Mutating an antibody Fv against a bacterial VOC family protein

The surface that this antibody covered on its target, a bacterial VOC family protein, was made of two helical stretches, an adjoining loop and a short run of strand and turn. It mixed acidic, basic and nonpolar side chains. All structures were modelled, and every verdict on binding came from a computed rating of the interface, not a measurement.

Target sequence: MAQFRFCYFTPLYDETVAFYRDGMGFPLIESWDRHADDRGSLFQAASGIIEVIVRPQGPSSHLWDDRPPQGACMVIEVADVDDTHRRCVARKLPVTQPLTNQSWGHRSFCVREPNGLTLYLFSELSRPLA

Starting Fv: VH: QVQLKQSDAELVKPGASVKISCKASGYKFNFNIAHWVKQKPEQGLDWIGYIQVLFGQIKYNEKFKDKVTLTADKSSSTASMHLNSLTSEDSAVYFCKRQFILLEYWGQGTTLTVSS VL: DILMTQSHKFMSTSVGDRVSITCKASQDIDDLLAWYQQKPGRSPKVLIYSASKRYTGVPDRFTGSGSGTDFTLTISNVQSEDLTDYFCQQDYPDPETFGVGTKLELK

In silico complex, binder last:
């Protein structure tokens, strides 16, 4: 099955990698570290991939937008949202929406990653029988 | 190597205000939480609250919400705690603790003595 | 607020012994508990996080166990530098709270 990949550049590479690896516990699929301006990491997030790349420095930096992503939210299903929430809170990740049973059938909460992107983390609530 | 340096010991009079600072060096991560903890000469640690250094969110322990104001300066990697209307009950050692996900670092502590 | 109770304020031991320090939470905190060591005049030093995970650089003679409400820090092969204060801390929910500590003393 083809996989969606969301890729972004960050001036906060080490913090962003730690957020996904150690904060969220997302599996690291692949990484490279050729030198300080050529590093990247791929994380498995449910059925998709989050790719984080060092923001280039020096002459080629003008080729990349230095503004953080805006108006975007990553919606990620997790097996146990209560456990995920407990770990996020203990690690003091910035929770921006509290863990709640939503009217649209999710148990969910939101966290903010170092570049200001929102992750929406959820598990499905049981659906009533029709 | 990460180091946290807190401001020097303070001797102040009742009714005054004081600002205790906590500066990180050895790395420049701003995606962290700066906690503050109070320890009186006997045992017992009281959690005062935290500030998220990068985003500025603050959480206070209710016991301290009227005594303490927390601030952070991303550019200098400094977290600060302002204590107002000091009394002898505020005499203690105050620690900052920086939490970066699963990592934590403690400052050396700042002794505050409130004496007439 | 969650009350963290360490039933023994003082414990006597000898170098080379095995000692266990206990901590009880007033409600279920899952595994969200840390153990700290503090020497006189020094800042606290984390030994264990998530109830059982040893912090980087902590000797393997320190082990943590438990979940829910009952937690234990075990020190095997006690060293002279281990004769100091130990306390637990829960870090969820807020406010974070600490045990009053247990002091290990030479028997």
């Amino acid at each position: 099955m083809a996989q969606f990949r969301f890729c972004y550049f960050t001036p906060l590479y080490d913090e962003t990698v730690a957020f996904y690896r150690d904060g969220m516990g997302f599996p690291l699929i692949e990484s490279w570290d050729r030198h300080a301006d050529d590093r990247g990491s791929l994380f498995q997030a449910a059925s998709g991939i989050i790719e984080v790349i060092v923001r280039p420095q020096g002459p080629s930096s003008h080729l990349w937008d230095d503004r953080p992503p805006q108006g975007a939210c990553m919606v990620i299903e997790v097996a146990d949202v209560d456990d995920t929430h407990r770990r996020c809170v203990a690690r003091k990740l910035p929770v921006t929406q509290p863990l709640t049973n939503q009217s649209w059938g999710h148990r969910s909460f939101c966290v903010r990653e170092p570049n200001g992107l929102t992750l929406y983390l959820f598990s499905e609530l049981s659906r009533p029988l029709a | 190597q990460v180091q946290l340096k807190q401001s020097d010991a303070e001797l102040v009079k009742p009714g005054a205000s004081v600002k205790i600072s906590c500066k990180a060096s050895g790395y420049k991560f701003n995606f962290n939480i700066a906690h503050w903890v109070k320890q009186k000469p006997e045992q017992g640690l009281d959690w005062i609250g935290y500030i998220q250094v990068l985003f500025g969110q603050i959480k206070y322990n209710e016991k301290f919400k009227d005594k303490v104001t927390l601030t952070a300066d991303k550019s200098s990697s400094t977290a600060s705690m302002h204590l107002n209307s000091l009394t002898s009950e505020d005499s203690a050692v105050y620690f900052c603790k920086r939490q970066f996900i699963l990592l934590e670092y403690w400052g050396q502590g700042t002794t505050l003595t409130v004496s007439s | 607020d969650i009350l963290m109770t360490q039933s023994h304020k003082f414990m006597s031991t000898s170098v080379g012994d095995r000692v266990s320090i206990t901590c009880k939470a007033s409600q279920d905190i899952d595994d969200l508990l840390a153990w700290y060591q503090q020497k006189p005049g020094r800042s606290p030093k984390v030994l264990i996080y998530s109830a059982s995970k040893r912090y980087t650089g902590v000797p393997d003679r320190f082990t943590g166990s438990g979940s829910g409400t009952d937690f234990t820090l075990t020190i095997s092969n006690v060293q002279s530098e281990d004769l100091t204060d130990y306390f637990c801390q829960q870090d969820y929910p807020d406010p974070e709270t600490f045990g009053v500590g247990t002091k290990l003393e030479l028997k």

Residues were numbered sequentially along each chain, not by an antibody scheme. Each variant was made from the current lead, initially the starting Fv, and compared with it.

Changing VH phenylalanine 31 to isoleucine, in CDR-H1, gave a variant that scored far below the current lead. The ring had rested against the target's Glu15, Phe19, Leu93, Pro94 and Pro114, a largely nonpolar patch. The variant could not be placed reliably, so a poorer fit there was only an inference.

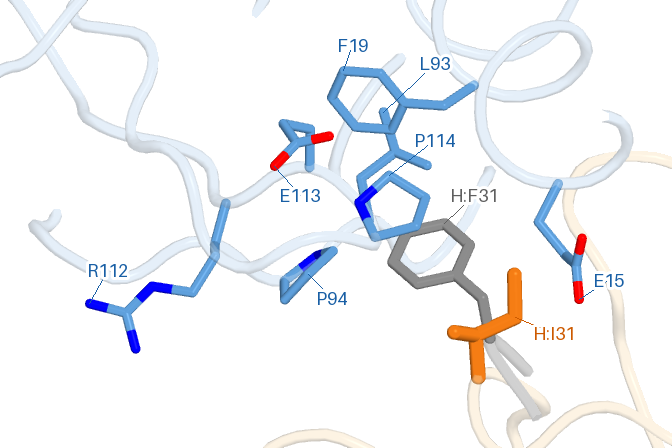
VH phenylalanine 31 to isoleucine, with the old side chain gray, the new one orange and target residues, including Phe19, Leu93 and Pro114, blue. Throughout, dashed lines are the polar contacts of just the one model drawn; only those that persist from model to model count as bonds in the text.

VL aspartate 30 to tyrosine, in CDR-L1, scored above the current lead and was kept. The aspartate had formed a salt bridge with target Arg86 but also sat near target Asp83. Tyrosine still lay against Arg86, so relief from charge repulsion may have outweighed the lost bridge.

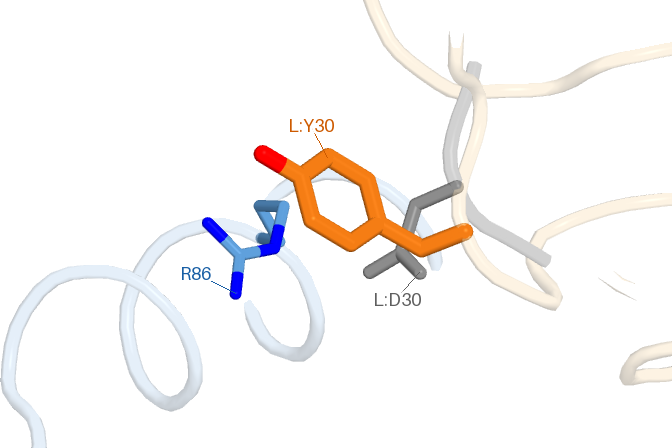
VL aspartate 30 to tyrosine, beside target Arg86.

VH leucine 54 to valine, in CDR-H2, scored about level with the current lead and was not kept. Leucine had only grazed target Pro114, and valine made no lasting contact, so there was apparently little to lose.

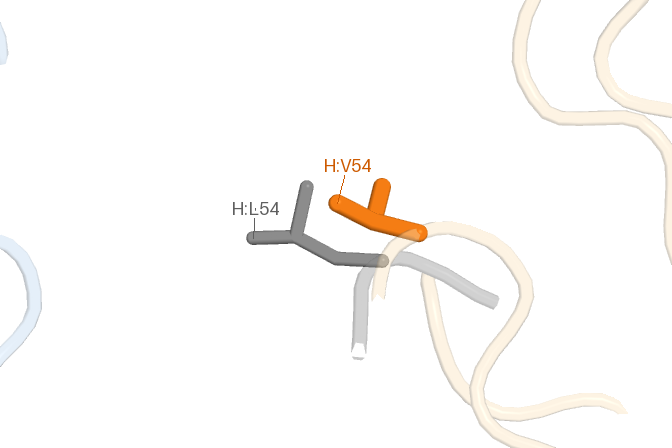
VH leucine 54 to valine, with the old binder laid onto the new pose and no target residue near enough to draw.

A variant combining VH phenylalanine 29 to histidine with VH phenylalanine 100 to asparagine scored far below the current lead. Histidine preserved the CDR-H1 contacts with target Asp14 and Glu15, whereas asparagine, in CDR-H3, let go of target Glu15 and Ala18. Nearby, VH Gln99 lost its hold on target Ala90 and Lys92, and VH Leu102 left target Arg91. This pointed to a loosened CDR-H3, though neither mutation was tested alone.

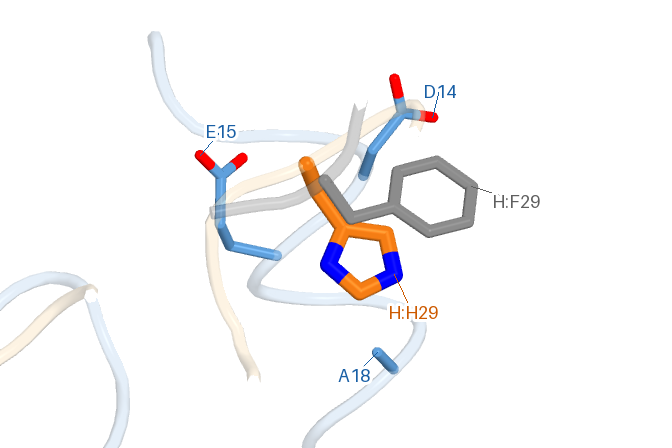
VH phenylalanine 29 to histidine near target Asp14, Glu15 and Ala18, with the old binder laid onto the new pose.

With VH leucine 54 to alanine, the design scored on a par with the current lead, which stayed. As with valine, the faint contact with target Pro114 fell away at no evident cost.

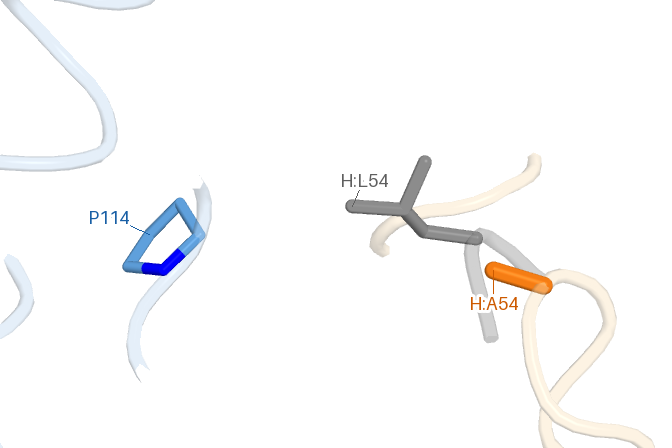
VH leucine 54 to alanine, beside target Pro114.

VL aspartate 91 to phenylalanine, in CDR-L3, scored far below the current lead. Aspartate had sat against target Ala90, while the ring merely brushed target Val89 and Lys92, and the antibody took a different pose. The site probably lacked room for such bulk.

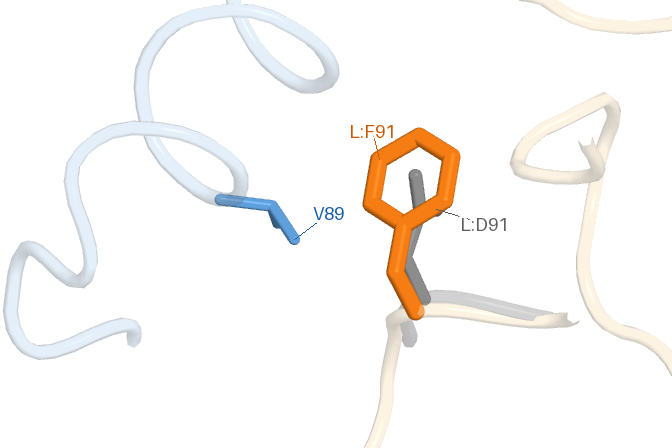
VL aspartate 91 to phenylalanine near target Val89, with the old binder laid onto the new pose.

Mutating VL glutamate 96 to aspartate, also in CDR-L3, produced a variant that scored above the current lead and replaced it. Both acids formed a salt bridge with target Lys92, so the contacts did not explain the gain. The shorter side chain may have held its charge in place with less flexibility to give up.

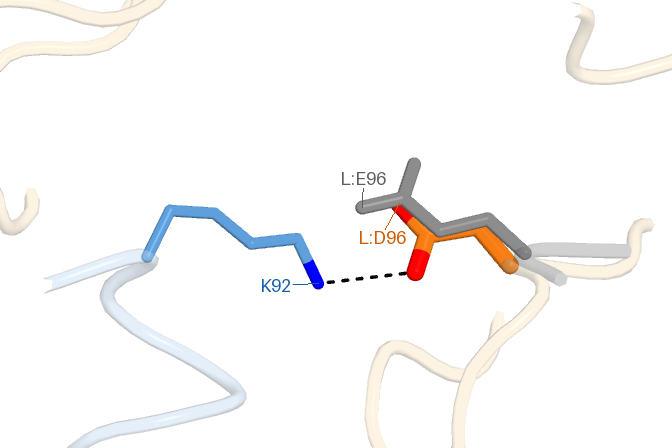
VL glutamate 96 to aspartate, beside target Lys92.

Together, VH isoleucine 33 to threonine and VL aspartate 91 to asparagine scored above the current lead, and both were carried forward. Threonine, in CDR-H1, lay against target Lys92 as isoleucine had. Asparagine stayed against target Ala90 but lacked the earlier backbone hydrogen bond to Lys92, and VH Phe55 gained contact with target Glu113. Both new side chains were compact and polar, plausibly suiting the surroundings of a lysine, but neither could be credited separately.

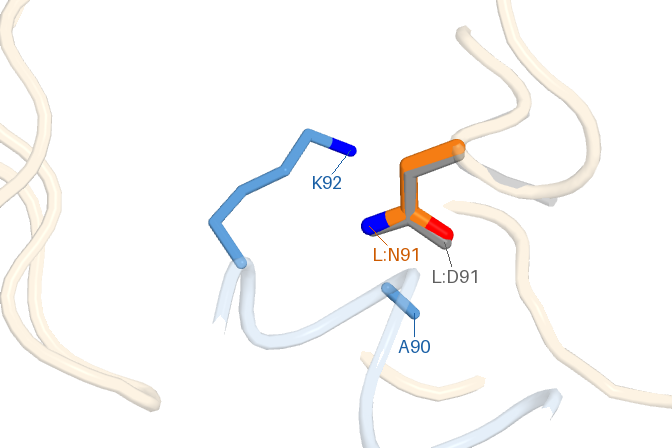
VL aspartate 91 to asparagine, beside target Ala90 and Lys92.

Tried on this new background, VH phenylalanine 31 to isoleucine scored below the current lead. Isoleucine reached target Glu15 and Pro114 but not Phe19, Leu93 or Pro94, suggesting that it could not span the patch as a flat ring did. VH Asn30 also lost its backbone hydrogen bond to Glu15, and VH Phe55 left target Glu113. A new hydrogen bond from VH Gln52 to the target Lys92 backbone did not compensate.

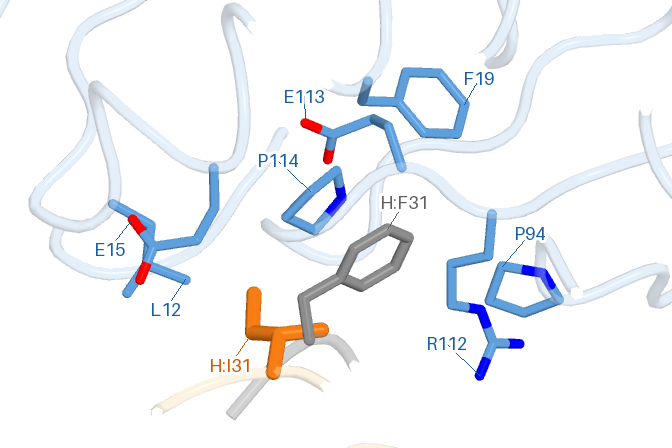
VH phenylalanine 31 to isoleucine, among target residues including Glu15, Phe19, Pro94 and Pro114.

VH phenylalanine 31 to tryptophan scored about the same as the current lead and was not adopted. The larger ring retained target Phe19, Leu93, Pro94 and Pro114 but not Glu15. Also gone were the VH Asn30 bond to Glu15, the VH Leu54 contact with Pro114 and the VH Phe55 contact with target Glu113. Covering the nonpolar patch seemed to matter more than these.

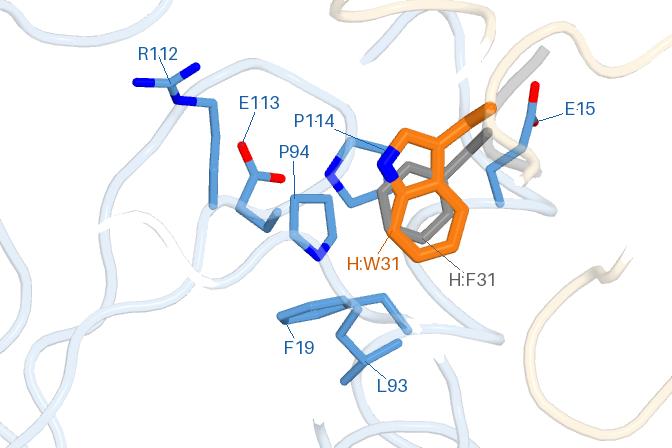
VH phenylalanine 31 to tryptophan, among target residues including Phe19, Leu93, Pro94 and Pro114.

When VH phenylalanine 31 to isoleucine was paired with VL tyrosine 92 to glutamate, the variant scored far below the current lead. Isoleucine again reached only target Glu15 and Pro114. In CDR-L3, tyrosine had covered target His85, Arg86 and Val89, and glutamate traded His85 for Ala90. VL Asn91 lost Ala90, while VH Phe55 lost target Glu113 and Gly116. Since isoleucine alone had cost less, the glutamate probably added harm, perhaps by removing a broad ring from the helix face.

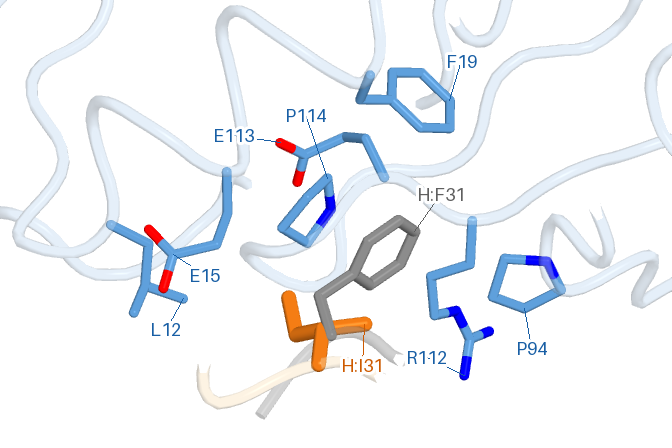
VH phenylalanine 31 to isoleucine in the paired variant, near target Glu15, Phe19, Pro94 and Pro114.

VL tyrosine 30 to serine scored roughly even with the current lead, so tyrosine remained. Serine scarcely reached target Arg86, where the ring had rested. The earlier gain at this position therefore probably came more from removing the aspartate than from adding a ring.

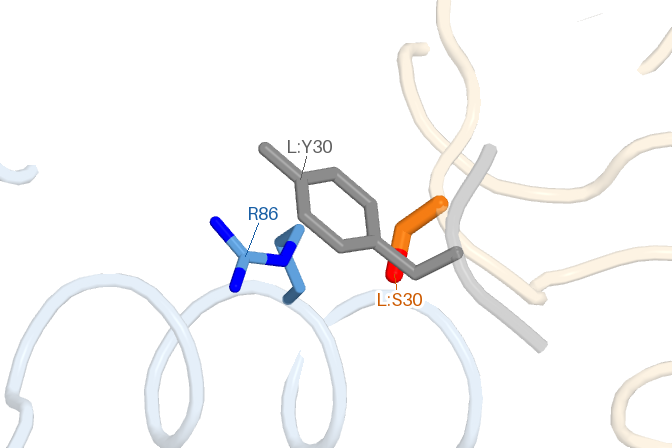
VL tyrosine 30 to serine, beside target Arg86.

The variant carrying VH phenylalanine 31 to threonine scored far below the current lead. It touched only target Glu15, leaving Phe19, Leu93, Pro94 and Pro114 behind. Threonine was likely too small and polar for this patch.

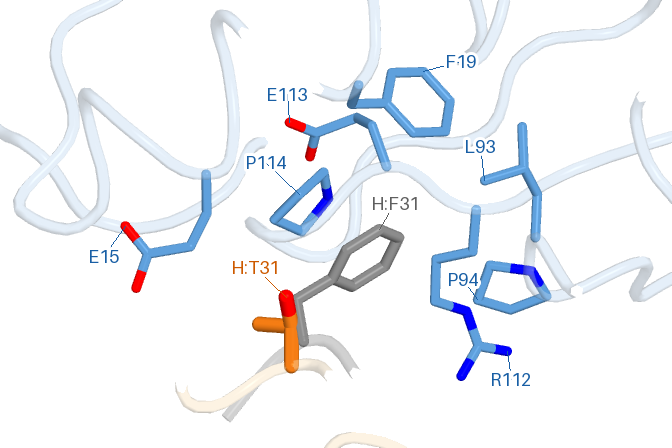
VH phenylalanine 31 to threonine, near target Glu15, Phe19, Leu93, Pro94 and Pro114.

VH isoleucine 101 to glycine, in CDR-H3, scored far below the current lead. Isoleucine had bridged the target's helices through Ala18, Asp22 and Arg91, whereas glycine only skimmed Asp22 and Arg91. Lost packing, and perhaps a floppier loop, appeared to outweigh a new hydrogen bond from VH Thr33 to the target Lys92 backbone.

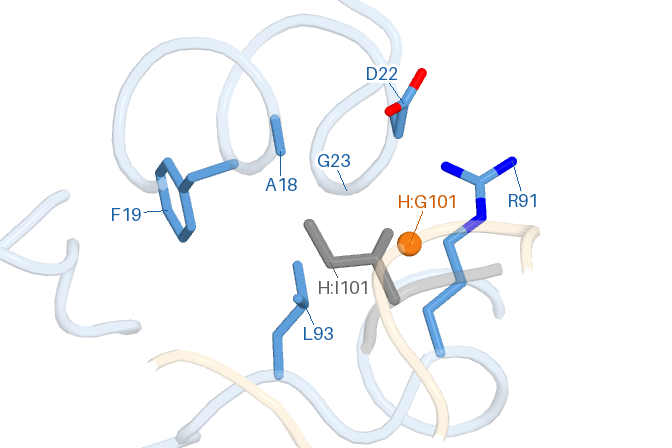
VH isoleucine 101 to glycine, among target residues including Ala18, Asp22 and Arg91.

Changing VH tyrosine 50 to glutamine, in CDR-H2, left the design scoring level with the current lead, which was retained. The ring's contact with target Lys92 dwindled to a light touch, and VH Phe55 left target Glu113. VH Thr33 gained a hydrogen bond to the Lys92 backbone, possibly offsetting those losses.

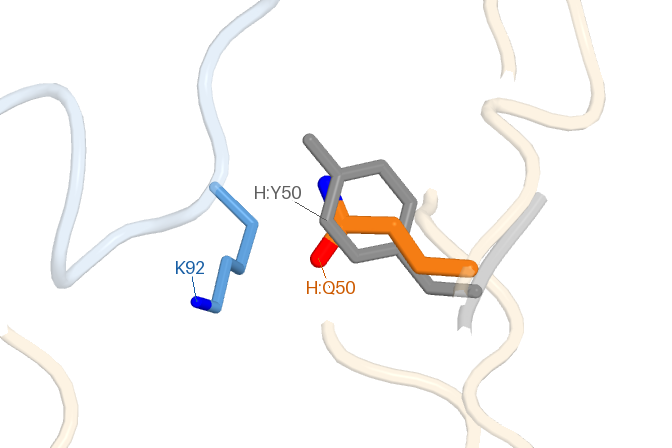
VH tyrosine 50 to glutamine, beside target Lys92.

VH glutamine 57 to glutamate, in the same loop, scored much like the current lead and was not kept. A hydrogen bond to the target Val95 backbone gave way to a salt bridge with target Arg112. Again VH Thr33 bonded to the target Lys92 backbone and VH Phe55 left target Glu113. The exchange seemed about even, perhaps because charged groups must shed water to pair.

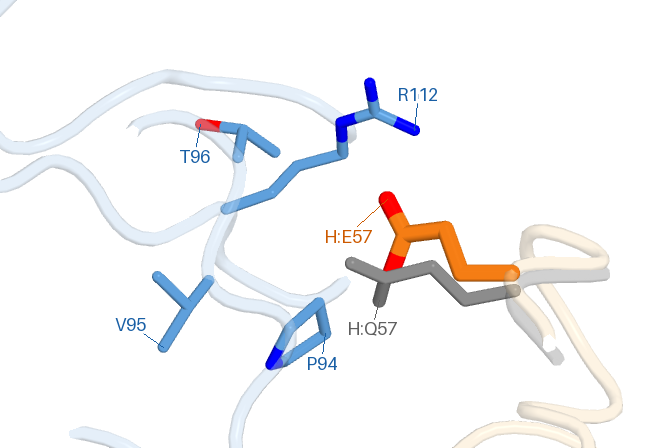
VH glutamine 57 to glutamate, near target Pro94, Val95, Thr96 and Arg112.

The best design overall carried VH isoleucine 33 to threonine, VL aspartate 30 to tyrosine, VL aspartate 91 to asparagine and VL glutamate 96 to aspartate. It scored far above the starting Fv in predicted binding, and its interface was modelled with confidence.

Final Fv: VH: QVQLKQSDAELVKPGASVKISCKASGYKFNFNTAHWVKQKPEQGLDWIGYIQVLFGQIKYNEKFKDKVTLTADKSSSTASMHLNSLTSEDSAVYFCKRQFILLEYWGQGTTLTVSS VL: DILMTQSHKFMSTSVGDRVSITCKASQDIYDLLAWYQQKPGRSPKVLIYSASKRYTGVPDRFTGSGSGTDFTLTISNVQSEDLTDYFCQQNYPDPDTFGVGTKLELK

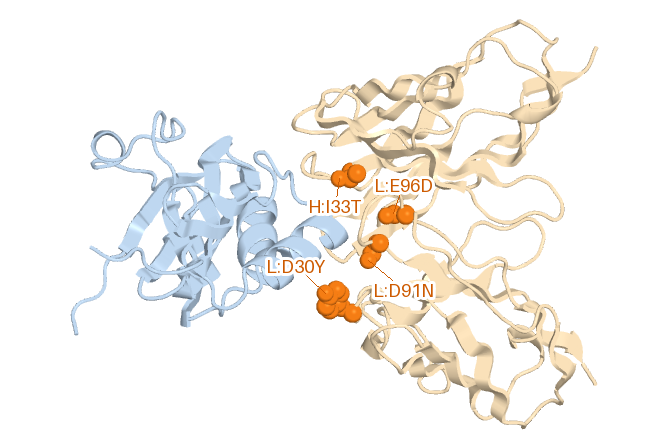
The final complex, with the target pale blue, the binder pale orange and side chains that differ from the start as orange spheres.

The predictions favored an aromatic ring at VH 31 over target Phe19, Leu93, Pro94 and Pro114, and a substantial nonpolar side chain at VH 101 between the helices. Paired mutations suggested, less firmly, keeping VH Phe100 and VL Tyr92. Around target Lys92, which formed salt bridges with VL Asp94 and Asp96, they favored the shorter acid at VL 96 and the combination of VH Thr33 with VL Asn91. At VL 30, an uncharged residue seemed sufficient, while VH 50, 54 and 57 tolerated the changes tried without gain. The predictions argued against smaller, nonaromatic residues at VH 31, glycine at VH 101, a bulky ring at VL 91 and an acid close to target Asp83.